How does a small protein grip a helical surface where greasy side chains lie among charged ones? It has to cover the hydrocarbon without burying a charge that has no partner. That was the problem posed by our target, an addiction module toxin of the RelE/StbE family from Pseudomonadota.

The target sequence: MELVWTPRARRAREEAIDYIAQDNPVAALGQLDEIERQTDMLIQHPEMGRPGRVEGTRELVISRTPFIVVYRLRPRARRIELIRFLHGAQQWPKT

The starting design, a 76-residue minibinder: DKKREKLYKKYKKQYKKAAKLAKKLIASEDPDSEESKKLKKELTKALRELTILLSGFPDLSAARPAFAVFRNAKYQ

Co-folded model of the target and the binder:
Amino acid sequence: MELVWTPRARRAREEAIDYIAQDNPVAALGQLDEIERQTDMLIQHPEMGRPGRVEGTRELVISRTPFIVVYRLRPRARRIELIRFLHGAQQWPKT
Amino acid sequence: DKKREKLYKKYKKQYKKAAKLAKKLIASEDPDSEESKKLKKELTKALRELTILLSGFPDLSAARPAFAVFRNAKYQ
Repeated sequence: MELVWTPRARRAREEAIDYIAQDNPVAALGQLDEIERQTDMLIQHPEMGRPGRVEGTRELVISRTPFIVVYRLRPRARRIELIRFLHGAQQWPKT
Repeated sequence: DKKREKLYKKYKKQYKKAAKLAKKLIASEDPDSEESKKLKKELTKALRELTILLSGFPDLSAARPAFAVFRNAKYQ
């Protein structure tokens, strides 16, 4: 099972880390480590997230951070696609 | 695959640098000193470089064993 960050999700992760690092780069490093470590766990536990807001997606709440990763499983392709990276208060999808 | 191995080596080196900088900041007695301000700027730059390197892995499965090994060797 392969884990793939979509371009949009990668950019959102980069922007979130850059924003934190402006004032607290130690915290930013810690949160980046948590994000990478916890999303890595999806390889062994692809259903550890909750059913997502949008049908066909799941959501992983990243402990010790304010972030949520939206992902979808592609079993035929043997891939886990990380499609969005959100702050927990952020609305997605917008209605 | 040479590109993947090269990126992994770069990421590992950059992560160790960032971890050392963070350790120095945590141990700092005066977070507002000029030395601490310099360390914050250096760590912010190191973080930027880490996020850029992660963007170079669009298929993380190709880089995954490298990340897992590096991550399990956590600094303190």

In that design, the binder's first two helices lay against the target, followed by a long loop. A script chose the mutations, always in the binder, and each round was built on and compared with the best design so far. All structures and effects on binding came from modeling and have not been tested experimentally.

## Round 1: Position 47

Leu47 to Gln, within the binding region, was predicted to disfavor binding. In the binder's second helix, the leucine had nestled against the target's Pro25, Ala28 and Leu29. The variant could not be placed reliably, perhaps because a polar amide suits that hydrocarbon patch poorly. Leucine stayed.

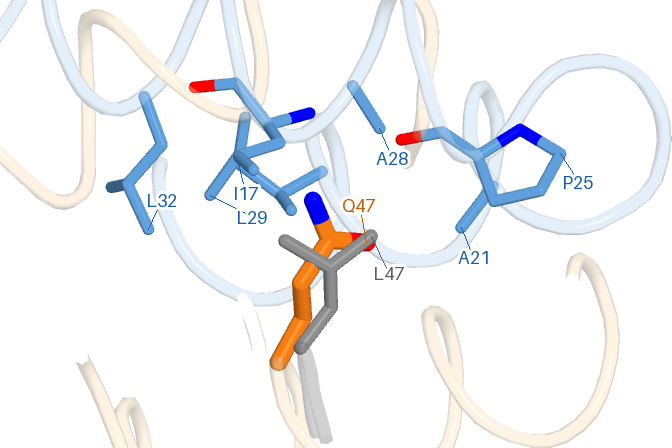
Leu47 to Gln, overlaid on the earlier pose near target Pro25, Ala28 and Leu29, with the old side chain gray, the new one orange and target residues blue. These views use one predicted model apiece and draw its polar contacts as dashes; the text counts only contacts that most of the models share.

## Round 2: Position 48

Scoring Arg48 to Asn suggested poorer binding. The arginine, also in the second helix, had formed a salt bridge with the target's Asp18. Short, neutral asparagine cannot replace that pairing, a possible explanation, though the variant's placement was uncertain. The mutation was dropped.

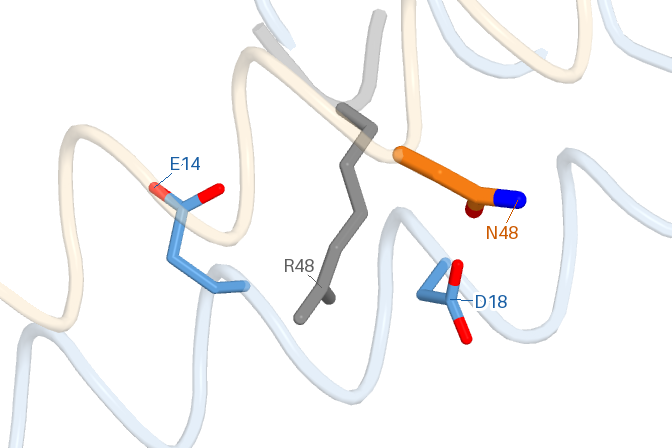
Arg48 to Asn, with target Glu14 and Asp18.

## Round 3: Position 64

The Arg64 to Trp variant was predicted to lose affinity. From the loop, arginine had rested against the target's Asp40 and Ile43, pairing its charge with the aspartate. A bulky, neutral ring may suit that acidic spot badly, but no dependable structure emerged. Arginine remained.

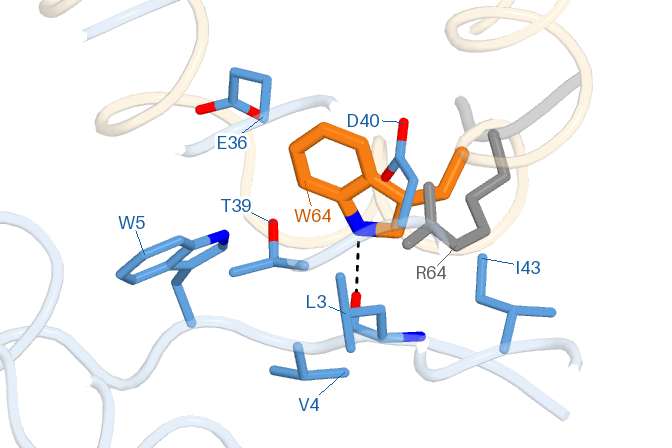
Arg64 to Trp, with target Glu36, Asp40 and Ile43.

## Round 4: Position 52

Ile52 to Lys was predicted to favor binding strongly, and it gave a new best design so far. Yet both side chains, on the second helix, only grazed the target's Glu14. Elsewhere, the binder's Arg71 came near the target's Arg37, a like charge. These contacts did not explain the gain, although lysine may suit an exposed position near an acid better than isoleucine.

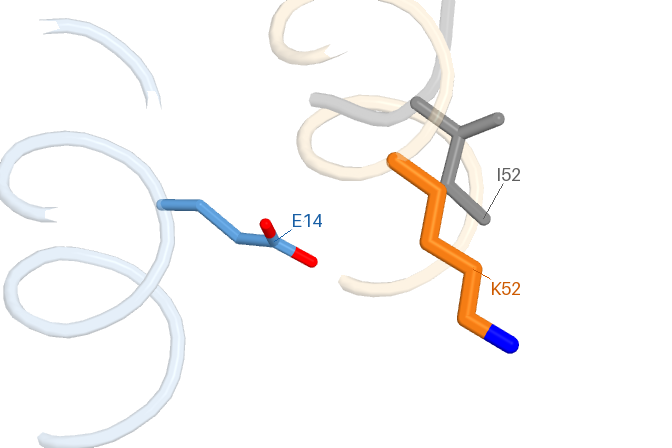
Ile52 to Lys, with target Glu14.

## Round 5: Positions 54 and 58

Scoring Leu54 to Glu with Pro58 to Phe suggested much poorer binding. Leu54, late in the second helix, had leaned on the target's Arg13 and Leu32, while Pro58 in the loop shared a backbone hydrogen bond with the target's Trp5. Burying an acid or replacing the rigid proline could each have been costly. The variant had no trustworthy pose and was discarded.

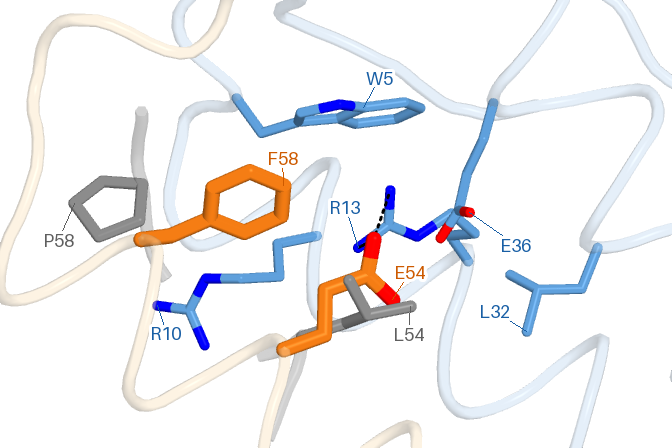
Leu54 to Glu and Pro58 to Phe, with target Trp5, Arg13 and Leu32.

## Round 6: Positions 43, 54 and 71

The variant combining Leu43 to Gln, Leu54 to Asp and Arg71 to Trp was predicted to lose much affinity. Leu43 had covered the target's Pro25 and Val26, so two nonpolar contact residues turned polar together. Removing Arg71's like charge beside the target's Arg37 did not rescue the combination. With no reliable pose and no way to divide the blame, we kept none of it.

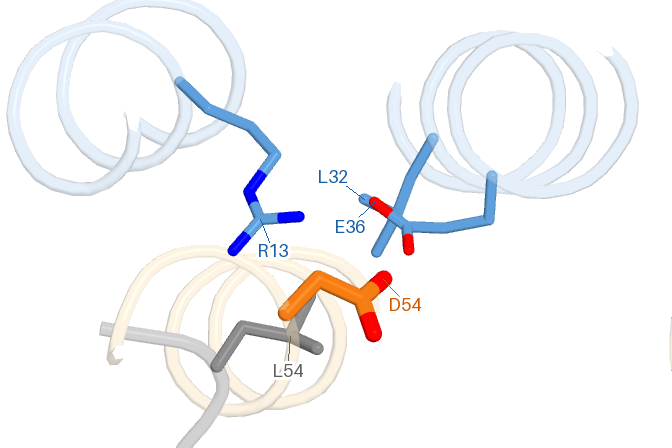
Leu54 to Asp, overlaid on the earlier pose near target Arg13, Leu32 and Glu36.

## Round 7: Positions 44, 47 and 60

Together, Thr44 to Gly, Leu47 to Phe and Leu60 to Met were predicted to disfavor binding strongly. Thr44 had touched the target's Ala21 and hydrogen-bonded to its backbone, whereas Leu60 had no lasting contact by then. Glycine may have loosened the second helix, or phenylalanine crowded the leucine's site. The variant's placement was too doubtful to tell, and it was set aside.

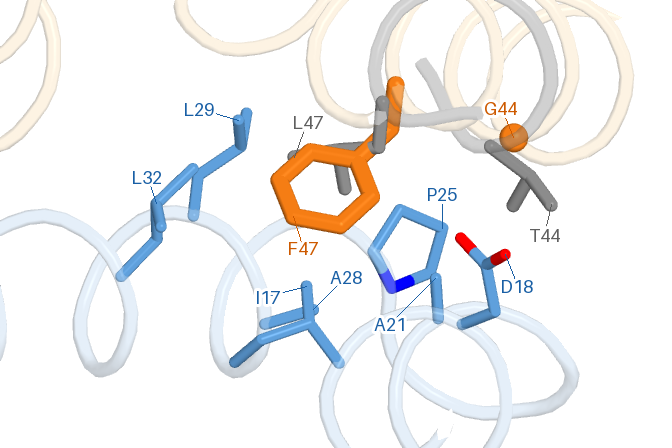
Leu47 to Phe and Thr44 to Gly, with target Ala21, Pro25, Ala28 and Leu29.

## Round 8: Positions 26, 58 and 67

Scoring Ile26 to Leu, Pro58 to Arg and Phe67 to Ile suggested poorer binding. Leu26, in the first helix, still met the target's Val26. In the loop, however, Arg58 lost the backbone bond to the target's Trp5 and merely brushed Val4, while Ile67 gave up the phenylalanine's contact with the target's Glu36. The loop changes seemed the likelier cause, and all three mutations were dropped.

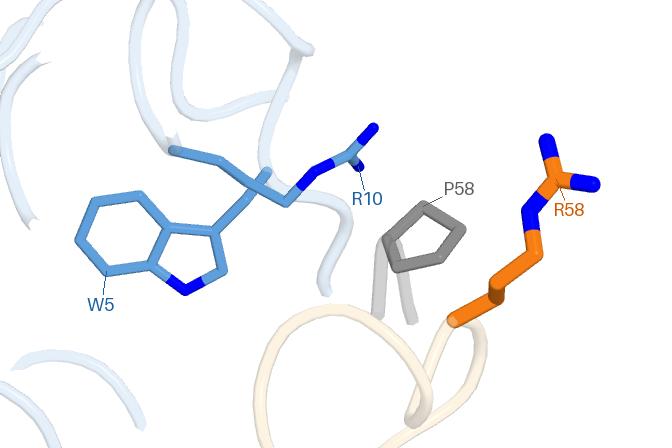
Pro58 to Arg, with target Trp5 and Arg10.

## Round 9: Positions 18, 44 and 52

The Ala18 to Thr, Thr44 to Ser and Lys52 to Ile variant was predicted to lose much affinity. Ala18, in the first helix, had sat against the target's Leu29, and serine removed a methyl group beside the target's Ala21. But this variant, which could not be positioned with confidence, also undid round 4, and that alone might account for the loss. Lys52 stayed, as did the other two residues.

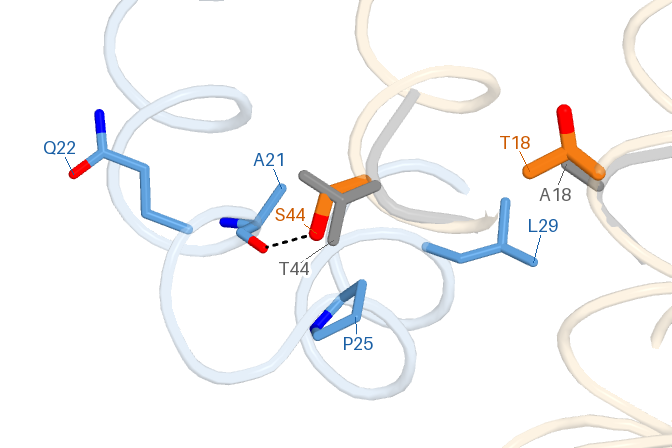
Thr44 to Ser and Ala18 to Thr, with target Ala21, Pro25 and Leu29.

## Round 10: Positions 22, 44 and 51

Ala22 to Val, Thr44 to Ser and Thr51 to Ile were together predicted to disfavor binding strongly. Ala22 had lightly touched the target's Val26 and Leu29. Thr51 had fitted against the target's Glu14 and Ile17, with a hydrogen bond to Asp18 that isoleucine cannot make. Crowding was one possibility, but no credible pose was available to check it. We kept nothing.

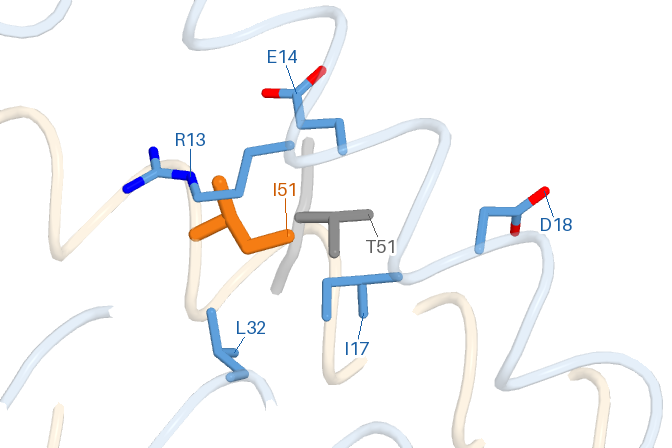
Thr51 to Ile, with target Glu14, Ile17 and Asp18.

## Round 11: Positions 55 and 67

Scoring Ser55 to Asn with Phe67 to Met suggested better binding, and both were carried forward. At the end of the second helix, asparagine kept serine's hydrogen bonds to the target's Arg10 and Glu14, lay more closely against both, and added a bond to the backbone of the target's Arg11. Flexible Met67 exchanged the target's Glu36 for Leu29 and Asp33. Either could have helped, and the gain came despite Arg48 losing its salt bridge.

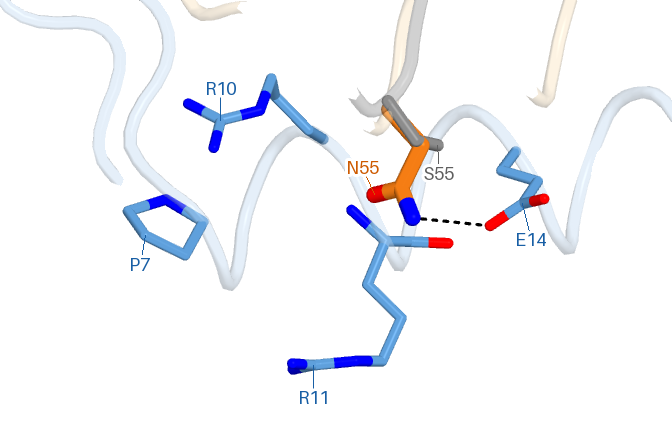
Ser55 to Asn, with target Arg10, Arg11 and Glu14.

## Round 12: Position 25

The Leu25 to Gly variant was predicted to lose much affinity. The leucine had reached from the first helix to the target's Val26, and glycine left that contact empty. Farther off, the binder's Thr44 and Thr51 lost contacts with the target's Ala21 and Asp18, respectively. Leucine probably both covered the valine and steadied the binder, and it stayed.

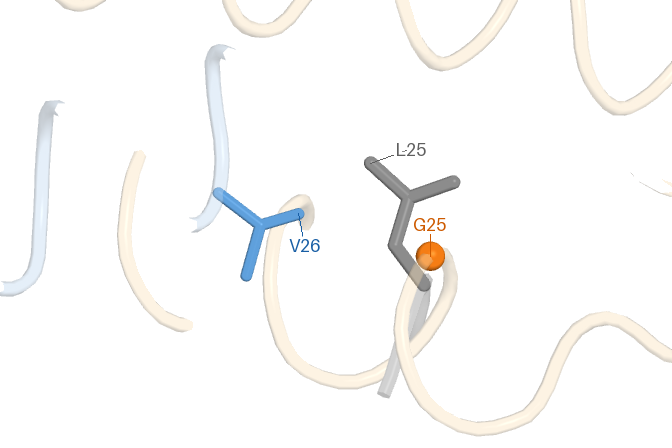
Leu25 to Gly, with target Val26.

## Round 13: Positions 48 and 58

Arg48 to Tyr with Pro58 to Trp was predicted to disfavor binding strongly. Both rings found target partners, Tyr48 at Asp18 and Trp58 at Trp5. But the binder shifted, losing backbone hydrogen bonds to the target's Trp5, Arg10 and Arg13. New salt bridges to the target's Arg10 and Asp40 apparently could not compensate, and the pair was rejected.

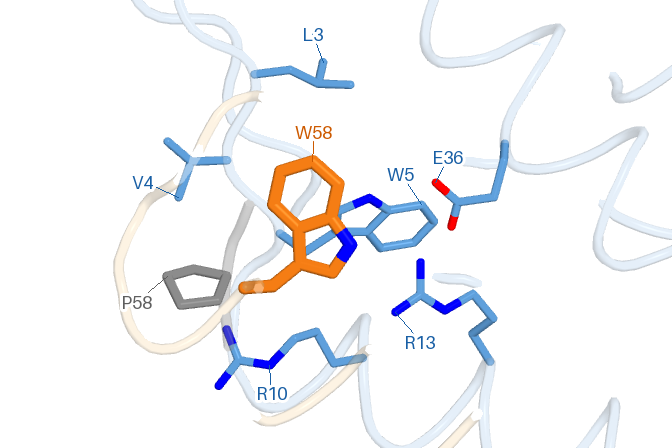
Pro58 to Trp, with target Trp5, Arg10 and Arg13.

## Round 14: Positions 23, 44 and 57

Scoring Lys23 to Leu, Thr44 to Ile and Phe57 to Leu suggested better binding, and this became the best design so far. Ile44 traded threonine's hydrogen bond for a broader contact across the target's Ala21, Gln22 and Pro25, plausibly a good use of a larger nonpolar group. Leu57 in the loop gained a backbone bond to the target's Arg10, while position 23 stayed out of contact. Arg48 regained its salt bridge, though Leu54 left the target's Leu32. No single mutation could take the credit.

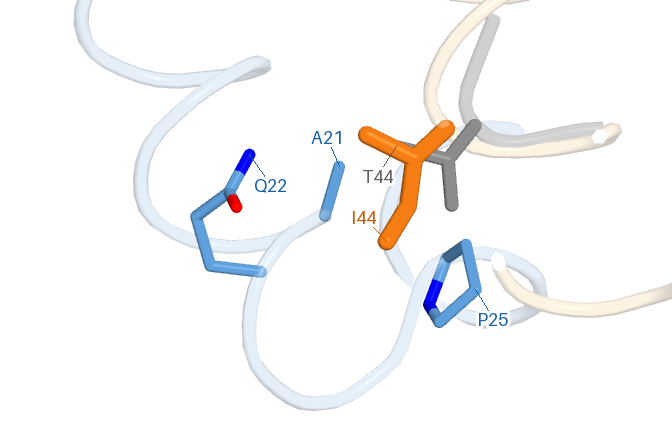
Thr44 to Ile, with target Ala21, Gln22 and Pro25.

## Round 15: Positions 48, 64 and 75

The variant carrying Arg48 to Thr, Arg64 to Lys and Tyr75 to Glu was predicted to lose affinity. Thr48 scarcely reached the target's Asp18. Lys64 kept the salt bridge to the target's Asp40 but lost arginine's bridge to Glu36, and position 75 had no lasting contact either way. Weaker charge pairing was a reasonable reading, and both arginines and the tyrosine stayed.

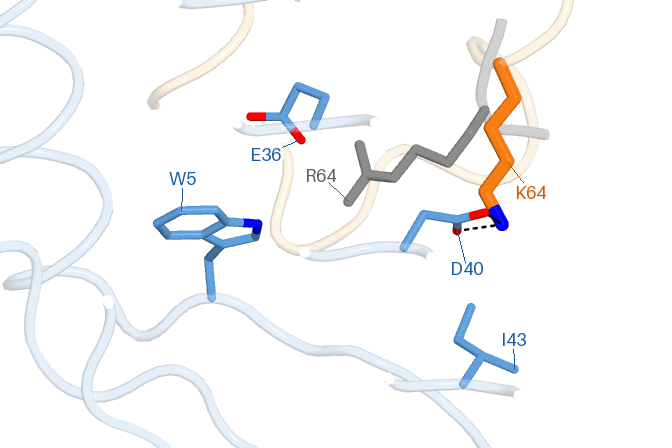
Arg64 to Lys, with target Glu36 and Asp40.

## Round 16: Positions 15, 64 and 74

Tyr15 to Asn, Arg64 to Lys and Lys74 to Trp together had a roughly neutral predicted influence on binding. Asn15, in the first helix, lost tyrosine's contact with the target's Leu29 and its hydrogen bond to Asp33. Lys64 disengaged too. Meanwhile Trp74, near the binder's tail, settled against the target's Val26 and Ala27, and new nonpolar contacts may have offset the losses. The best design so far was unchanged.

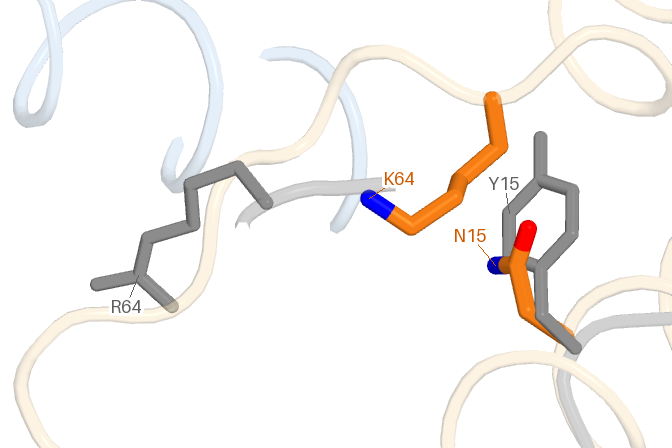
Arg64 to Lys and Tyr15 to Asn, with the old binder overlaid on the new pose and no target residue near enough to draw.

## Round 17: Positions 55, 60 and 76

Scoring Asn55 to Ser, Leu60 to Tyr and Gln76 to Tyr suggested poorer binding. Serine held on to the target's Arg10 and Glu14 but lost the hydrogen bond to Arg13, and the tyrosines only skimmed the target's Leu3 and Glu34. The binder's Leu57 and Asp59 also lost their bonds to Arg10. This fitted a role for Asn55 in organizing the region, without isolating it. None of these mutations was kept.

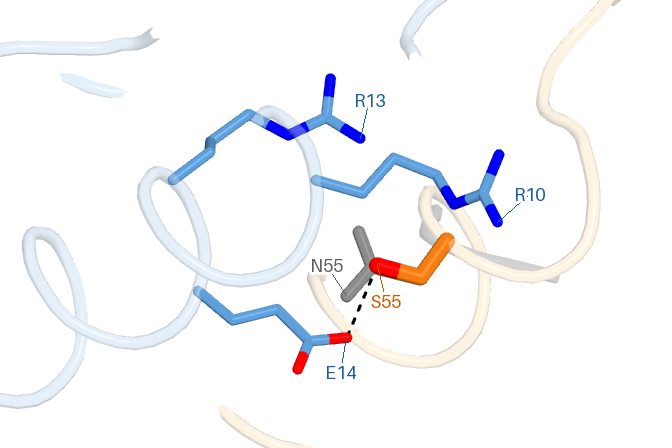
Asn55 to Ser, with target Arg10, Arg13 and Glu14.

## What this target wants

The best design overall came from round 14, with a confidently modeled interface and far better predicted binding than the start. It carried Ile52 to Lys, Ser55 to Asn, Phe67 to Met, Lys23 to Leu, Thr44 to Ile and Phe57 to Leu.

The final sequence: DKKREKLYKKYKKQYKKAAKLALKLIASEDPDSEESKKLKKELIKALRELTKLLNGLPDLSAARPAMAVFRNAKYQ

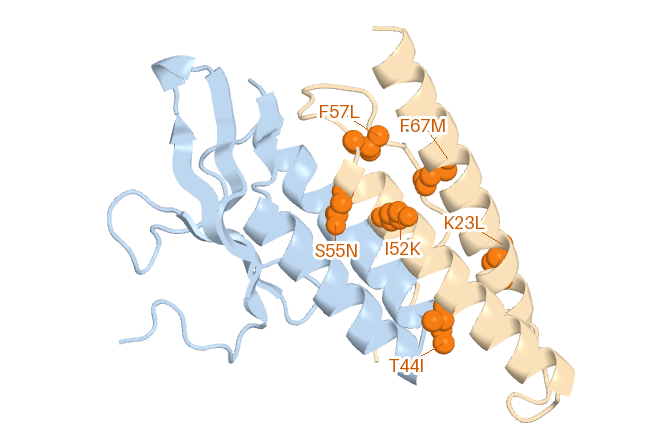
The final complex, with the target pale blue, the binder pale orange and the side chains changed from the start as orange spheres.

The predictions favored nonpolar cover over the target's Ala21, Pro25, Val26 and Leu29, supplied by the binder's Leu25, Ile26, Leu43, Ile44 and Leu47. Single mutations supported Leu25 and Leu47 most directly.

Around that patch, they favored long, positive side chains, with the binder's Arg48 facing the target's Asp18 and Arg64 facing Glu36 and Asp40, although some variants fared well without those bridges. Lysine was clearly preferred to isoleucine at binder position 52, for reasons the contacts left open. Near the target's Arg10, Arg13 and Glu14, they leaned toward a hydrogen-bonding amide at binder position 55, supported by the Leu57 backbone and the charge of Asp59.

They argued against glycine at binder position 25, a polar amide at 47, asparagine at 48 and tryptophan at 64. More tentatively, since these came only in combinations, they discouraged acids at 54, smaller side chains at 44 and bulky replacements for Pro58.